# Side-chain replacements in a nanobody against a helix-turn-helix DNA-binding domain protein

A methionine on one of the target's helices marks this site, its flexible, nonpolar side chain meeting CDR1, CDR2 and the framework of the starting nanobody. The target is a helix-turn-helix DNA-binding domain protein, possibly one domain of it. All structures and effects on binding here are a model's predictions, untested by any assay.

Target sequence: MSDNQATDGPRFPHVHVELVGQDGNAMSIIGRVAAALRGGGADTREVNQFVNEAMSGDYDNVIATACRWVEVS

Starting nanobody: EVQLLESGGGLVQAGDSLRLSCAASGRTFGIVIMGWFRQAPGKEREFVAAINWIGGVTYYADSVKGRFTISRDNAKNTVYLQMNSLKPEDTAIYYCAALRLGDTNYGADAEDLDYWGQGTQVTVSS

Computed backbone of the complex, before any changes:
């Protein structure tokens, strides 16, 4: 059972990504977040984990996953 | 630089299958995602399918789920789009796209994030 101390914030709260439009290109969104995670100190395994999570559902899942991993604006 | 070359398009009948290929060349290390988009006349470009290069996880637009399958051959830096049960509504120019992360490039470097091929025409007649 995971530690229930989790905040309302993302895994990488110092990483900020601006997402444009609700009907945006899912691949572009995933790429922007992946690049931002890499620059914010995420290692290759963490970046691939994000990509796998984001790609495992629909467009709403891409957005939800981004919000769980980075600070979205 | 990454260069993407699509092939396999053509004219087919409704119900037929086609297989598109997209070969990546140039600085291909660091590719994270490859995928397909399409643009029908008078419409905006729309997402079709993508595959995570390392993990092989696939992602599809709802309009093509169950009919299209994306796959990859990492040794050839190539992705494939198998299109089954084609409909006239699938008529479009199909573009390959790739997302690449460099070791020293992060943040707002759009060149590493947005590589596109020239497109291949798919026409499905009734």
């Amino acid at each position: 059972m995971s530690d229930n101390q989790a905040t309302d914030g993302p895994r990488f709260p110092h990483v900020h990504v601006e997402l444009v439009g609700q009907d945006g290109n899912a691949m572009s969104i995933i790429g922007r977040v992946a690049a931002a995670l890499r620059g914010g100190g995420a290692d290759t395994r963490e970046v691939n984990q994000f990509v796998n999570e984001a790609m495992s559902g629909d467009y709403d899942n891409v957005i939800a996953t981004a919000c769980r991993w980075v600070e979205v604006s | 630089e990454v260069q993407l070359l699509e092939s396999g398009g053509g004219l087919v009948q409704a119900g037929d299958s086609l297989r598109l290929s997209c070969a990546a060349s140039g600085r291909t290390f660091g590719i994270v995602i490859m995928g397909w988009f399409r643009q029908a006349p008078g419409k905006e470009r729309e997402f079709v399918a993508a595959i995570n290069w390392i993990g092989g996880v696939t992602y599809y637009a709802d309009s093509v789920k169950g009919r299209f399958t994306i796959s990859r051959d990492n040794a050839k830096n190539t992705v494939y789009l198998q299109m089954n049960s084609l409909k006239p509504e699938d008529t479009a120019i199909y573009y390959c796209a790739a997302l690449r992360l460099g070791d020293t490039n992060y943040g707002a470097d759009a060149e590493d994030l947005d590589y596109w091929g020239q497109g291949t025409q798919v026409t499905v007649s009734s």

Numbering is sequential along each chain and follows no antibody scheme. The methionine, target M27, initially lies against binder I33, F37 and A50. CDR2 also covers target N48, V51, N52 and M55, while CDR3 reaches target R38, G39 and V47. Each variant carries replacements in the binder and is compared with the working design, the best so far, from which it is made.

## 1. A98L, L101V and G107F

The CDR3 replacements A98L, L101V and G107F leave computed binding about level. The shorter V101 keeps leucine's contact with target V47 and adds target T44. Position 98 makes no lasting contact with either side chain, and F107 gives up glycine's faint touch on target A35. The starting nanobody remains the working design.

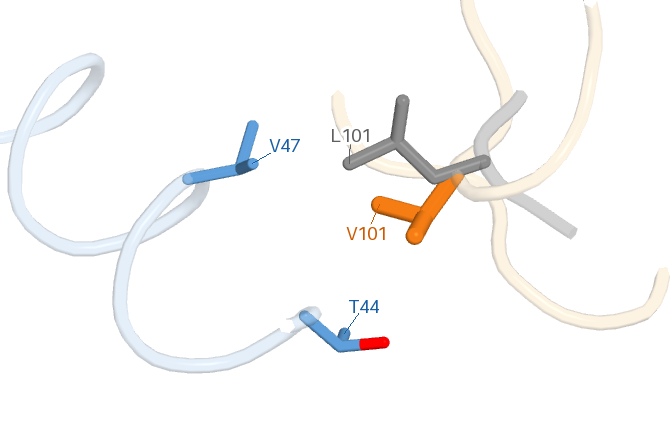
L101V beside target T44 and V47, with the old binder laid onto the new pose, the old side chain gray, the new one orange and target residues blue. Each close-up shows one of several predicted models, with close polar atoms joined by dashes; the description keeps to bonds found in a majority of the models.

## 2. Y59V and L99S

Y59V in CDR2 with L99S in CDR3 is predicted to weaken binding. Beforehand, binder Y59 rests against target A26 and M55, and binder L99 grazes target G31. The variant cannot be placed reliably, so its contacts are unknown. Loss of nonpolar surface at either position is a plausible cause, and neither replacement is kept.

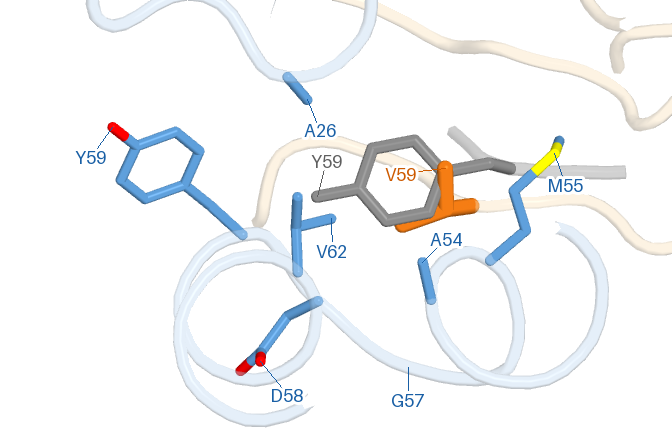
Y59V with target A26, A54, M55, G57, D58, Y59 and V62.

## 3. N52S and R100D

With N52S in CDR2 and R100D in CDR3, the nanobody is predicted to bind far better. Serine preserves the hydrogen bond to target N52 and the packing against target M55, though it no longer reaches target V51. D100 forms a backbone hydrogen bond to target R38, where arginine had no stable partner.

A smaller polar residue may let CDR2 settle closer, and removing a positive charge near R38 may ease repulsion, but the two effects cannot be separated. This variant becomes the working design.

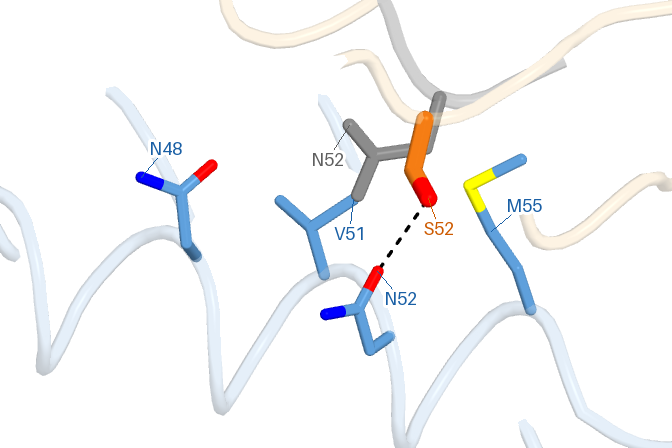
N52S with target N48, V51, N52 and M55.

## 4. V57P and N105L

V57P in CDR2 and N105L in CDR3 send computed binding down. Binder V57 lies across target N52, M55 and S56, and proline loses S56. L105 only brushes target G39, and new packing of binder L101 against target A34 and A35 does not compensate. Proline may constrain the CDR2 backbone unfavorably. The working design stands.

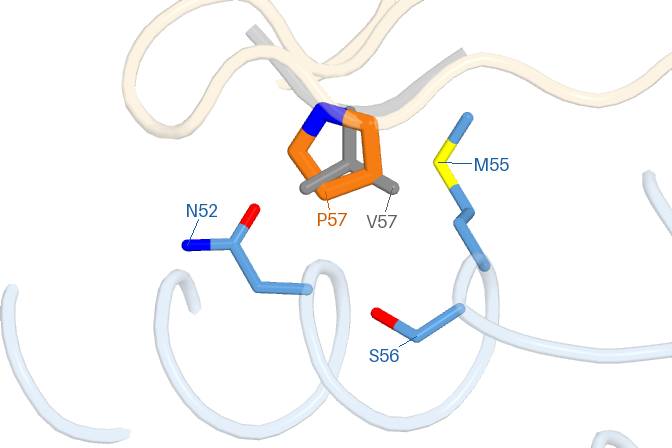
V57P with target N52, M55 and S56.

## 5. V57N, E111D and L113A

Combining V57N with the CDR3 replacements E111D and L113A is predicted to weaken binding. Asparagine hydrogen-bonds to target N52 and stays against M55 but, like proline, leaves S56. D111 and A113 make only glancing contacts.

Binder A50 and Y59 both lose target M27, and Y59 also loses target M55. These losses may outweigh the new contacts of binder I33 with target I30 and binder L99 with target M27. The variant is dropped.

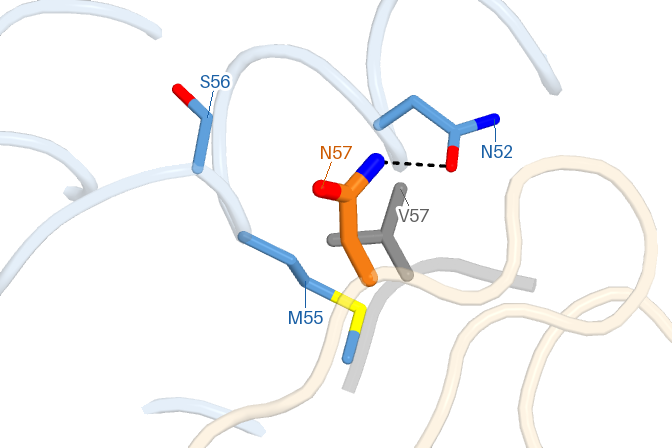
V57N with target N52, M55 and S56.

## 6. I51P and G107P

A variant carrying I51P in CDR2 and G107P in CDR3 is predicted to bind far worse. The original residues only skim target M55 and A35, respectively, and no dependable pose emerges for the variant. With so little direct contact at stake, the likelier cause is backbone strain, since proline restricts torsion and removes an amide hydrogen. Neither is carried forward.

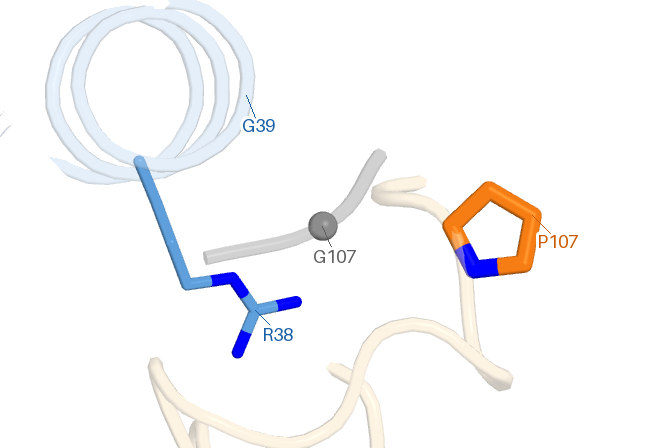
G107P near target R38 and G39, with the variant laid onto the earlier design's pose.

## 7. V57Q and E111H

After V57Q and E111H, computed binding is essentially unchanged. Glutamine covers target N52, M55 and S56 as valine does, suggesting that position 57 tolerates a polar residue that preserves this packing. H111 remains peripheral, lightly meeting target D23 and S28 as well as R32. The working design stays as it is.

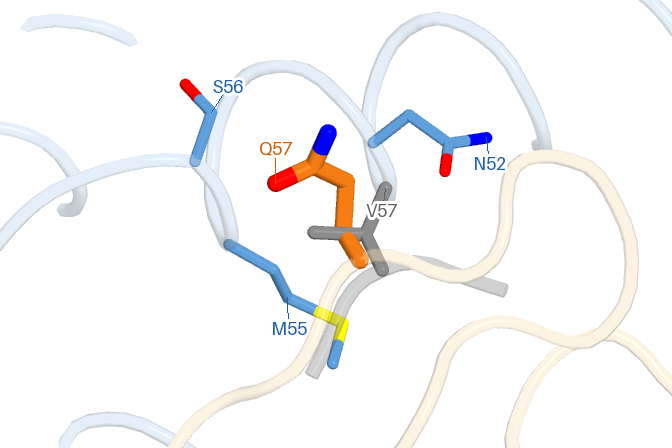
V57Q with target N52, M55 and S56.

## 8. I54Q and T58Y

The CDR2 pair I54Q and T58Y is predicted to weaken binding. Position 54 still rests on target N48, and position 58 still hardly reaches target M55. Elsewhere, binder Y106 gains target G39 while binder Y59 loses target V62. The bulky Y58 may disturb its neighbor, but contacts at the replaced positions do not explain the decline. The pair is set aside.

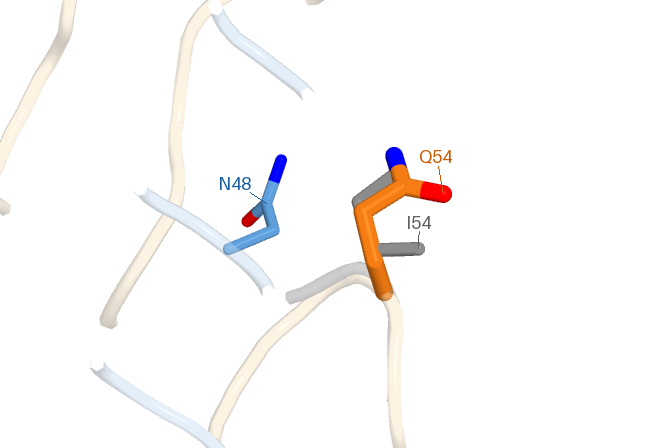
I54Q with target N48.

## 9. I33V, Y59W and D100Q

With I33V in CDR1, Y59W and D100Q, computed binding goes down sharply. V33 holds target M27 but loses V51 and M55, and Q100 lacks the backbone hydrogen bond to target R38. Tryptophan trades target D58 for I30 and bonds to the backbone of target G57. It remains well engaged, so the cost may lie at positions 33 and 100, although the larger ring could contribute. None is retained.

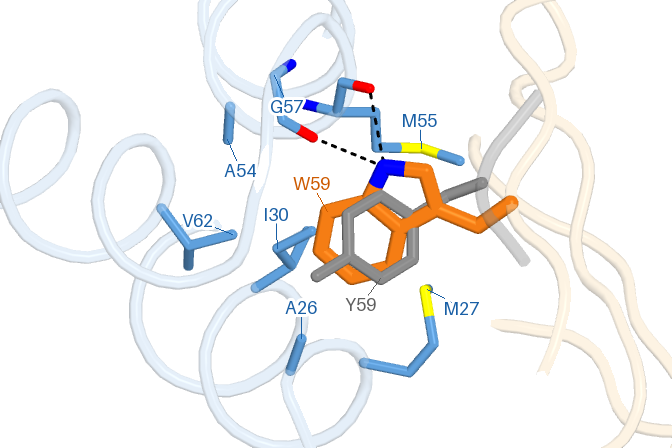
Y59W with target A26, M27, I30, A54, M55, G57 and V62.

## 10. I51F and Y59R

I51F together with Y59R is predicted to weaken binding greatly. Binder Y59 spans target A26, M27, M55, D58 and V62. Of these, arginine keeps only M55, adding a hydrogen bond to the target G57 backbone, while F51 stays marginal.

The pose shifts, with CDR3 gaining target G31, A34 and A35 but losing V47, and binder F47 and A50 coming off target M27. A charged chain seems a poor substitute for a ring on this largely nonpolar patch, though F51 may share responsibility. The working design is unchanged.

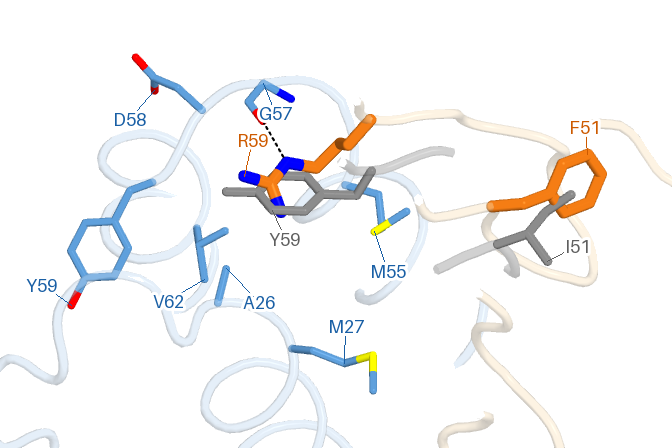
Y59R and I51F with target A26, M27, M55, G57, D58, Y59 and V62.

## 11. V32S, Y59F and G107E

The variant with V32S in CDR1, Y59F and G107E is predicted to bind about as well as the working design. Phenylalanine reproduces tyrosine's packing, which suggests that the ring matters more than the hydroxyl. S32 exchanges contact with target V51 for a hydrogen bond to target N48, and E107 finds no steady partner. The replacements are not adopted.

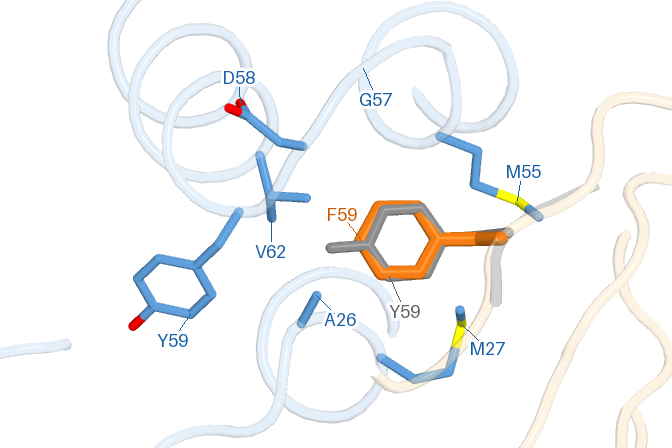
Y59F with target A26, M27, M55, G57, D58, Y59 and V62.

## 12. Y59D and G102S

Y59D with G102S in CDR3 takes computed binding far down. Aspartate merely grazes target A26 and M55, and S102 loses glycine's slight contact with target R38. Binder L101 gains target A34. The short carboxylate probably leaves the nonpolar patch uncovered and may be repelled by target D58. The variant is discarded.

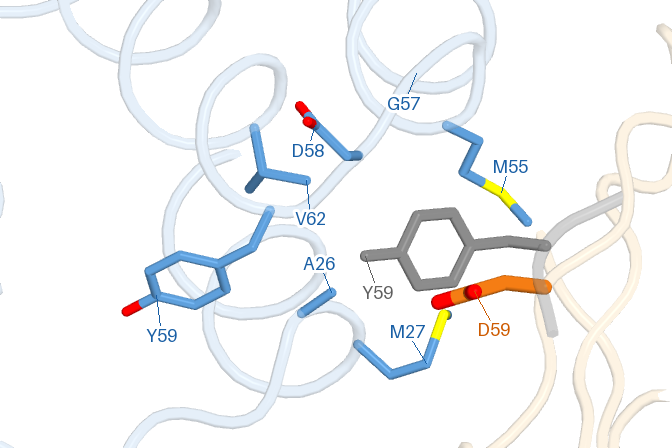
Y59D with target A26, M27, M55, G57, D58, Y59 and V62.

## 13. A50Y and E111T

With A50Y in CDR2 and E111T, the nanobody is predicted to bind worse. Alanine simply sits against target M27, whereas tyrosine also meets target A26 and hydrogen-bonds to target N25 and the M27 backbone. T111 loses a faint contact with target R32.

The pose moves, however. Binder I33 and L101 gain packing, but binder F47 and Y59 lose target M27, and Y59 also leaves target M55. Bulk at position 50 may push these neighbors away, and the working design keeps its alanine and glutamate.

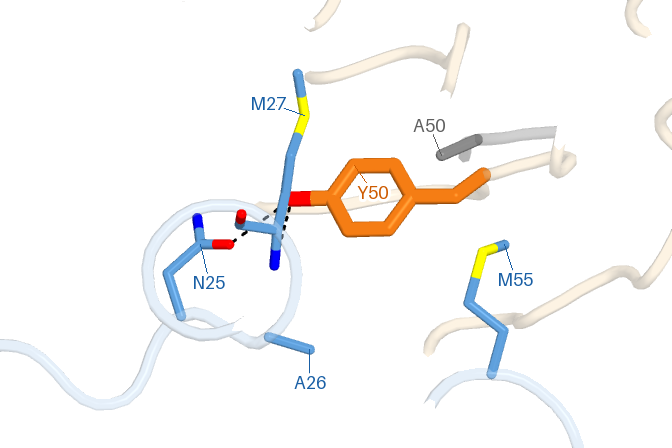
A50Y with target N25, A26, M27 and M55.

## 14. V32I and V57T

V32I and V57T together are predicted to strengthen binding. Threonine, close to valine in shape, stays against target M55 and S56 and adds a hydrogen bond to target N52. Asparagine also bonds to N52 but loses S56, so having both may be what helps.

I32 trades packing on target V51 for light touches there and on target A34, V47 and N48, and binder L99 settles onto target G31. Neither replacement is tested alone, and both enter the working design.

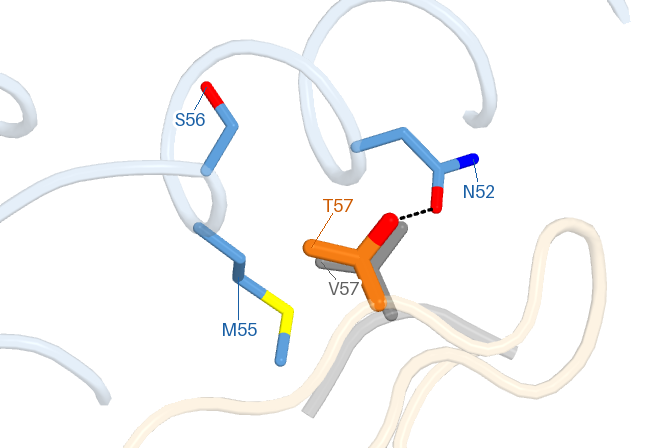
V57T with target N52, M55 and S56.

## 15. I51F and T104Q

After I51F and the CDR3 replacement T104Q, computed binding goes down steeply. Neither new side chain engages the target steadily. Binder F47 and A50 lose target M27 and binder T57 loses target S56, while binder L99 and L113 gain target M27 and G31, respectively. Both variants containing I51F show the same losses at F47 and A50, hinting that the ring distorts the support for CDR2. The variant is not kept.

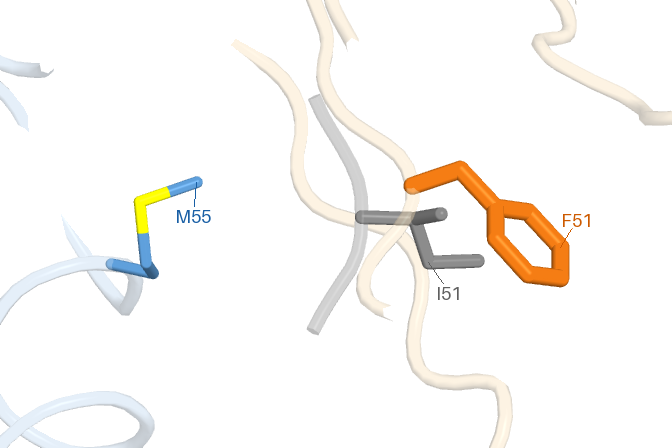
I51F with target M55.

## 16. I54R, L99V and L113I

The combination of I54R, L99V and L113I is predicted to bind better. R54 preserves the packing on target N48 and the backbone hydrogen bond to target N52. V99 keeps target G31 and adds M27, which I113 now reaches too.

Binder I33 gains target I30, binder F37 gains target N25, and binder G107 forms a main-chain hydrogen bond with target A35. Although binder Y59 loses M27, closer enclosure of that methionine by CDR3 may explain the gain. All three replacements are carried forward, with their separate shares unknown.

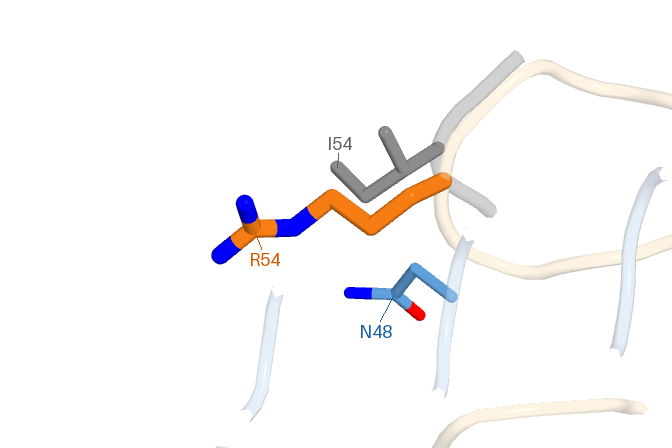
I54R with target N48.

## The resulting design

Variant 16 is the best overall and is predicted to bind far better than the starting nanobody. It carries V32I, N52S, I54R, V57T, L99V, R100D and L113I.

Final sequence: EVQLLESGGGLVQAGDSLRLSCAASGRTFGIIIMGWFRQAPGKEREFVAAISWRGGTTYYADSVKGRFTISRDNAKNTVYLQMNSLKPEDTAIYYCAAVDLGDTNYGADAEDIDYWGQGTQVTVSS

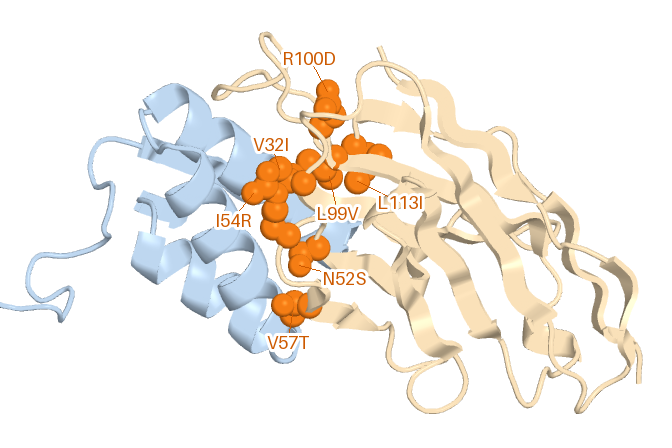
The whole final complex, with the target pale blue, the binder pale orange and side chains that differ from the start as orange spheres.

## What this target wants from a binder

The predictions favor a nonpolar enclosure for target M27, built from binder I33, F37, F47, a small A50, and the branched V99 and I113. Beside it, they favor tyrosine or phenylalanine at binder position 59 to cover target A26, M55 and V62.

Around target N52, the preference is for small hydroxyl residues, binder S52 and T57, which hydrogen-bond while maintaining packing on target M55 and, for T57, S56. CDR3 completes the modelled interface. Binder L101, Y106 and G107 lie along the target helix from A34 to G39, and binder D112 forms a salt bridge with target R32. Aspartate at binder position 100 accompanies the one large predicted gain.

The predictions disfavor variants with small or charged residues at binder position 59, aromatic bulk at 50 or 51, or proline at 51, 57 or 107, although each was tried alongside other replacements. They also suggest that a new hydrogen bond is a poor trade when it costs established packing around the target's methionines.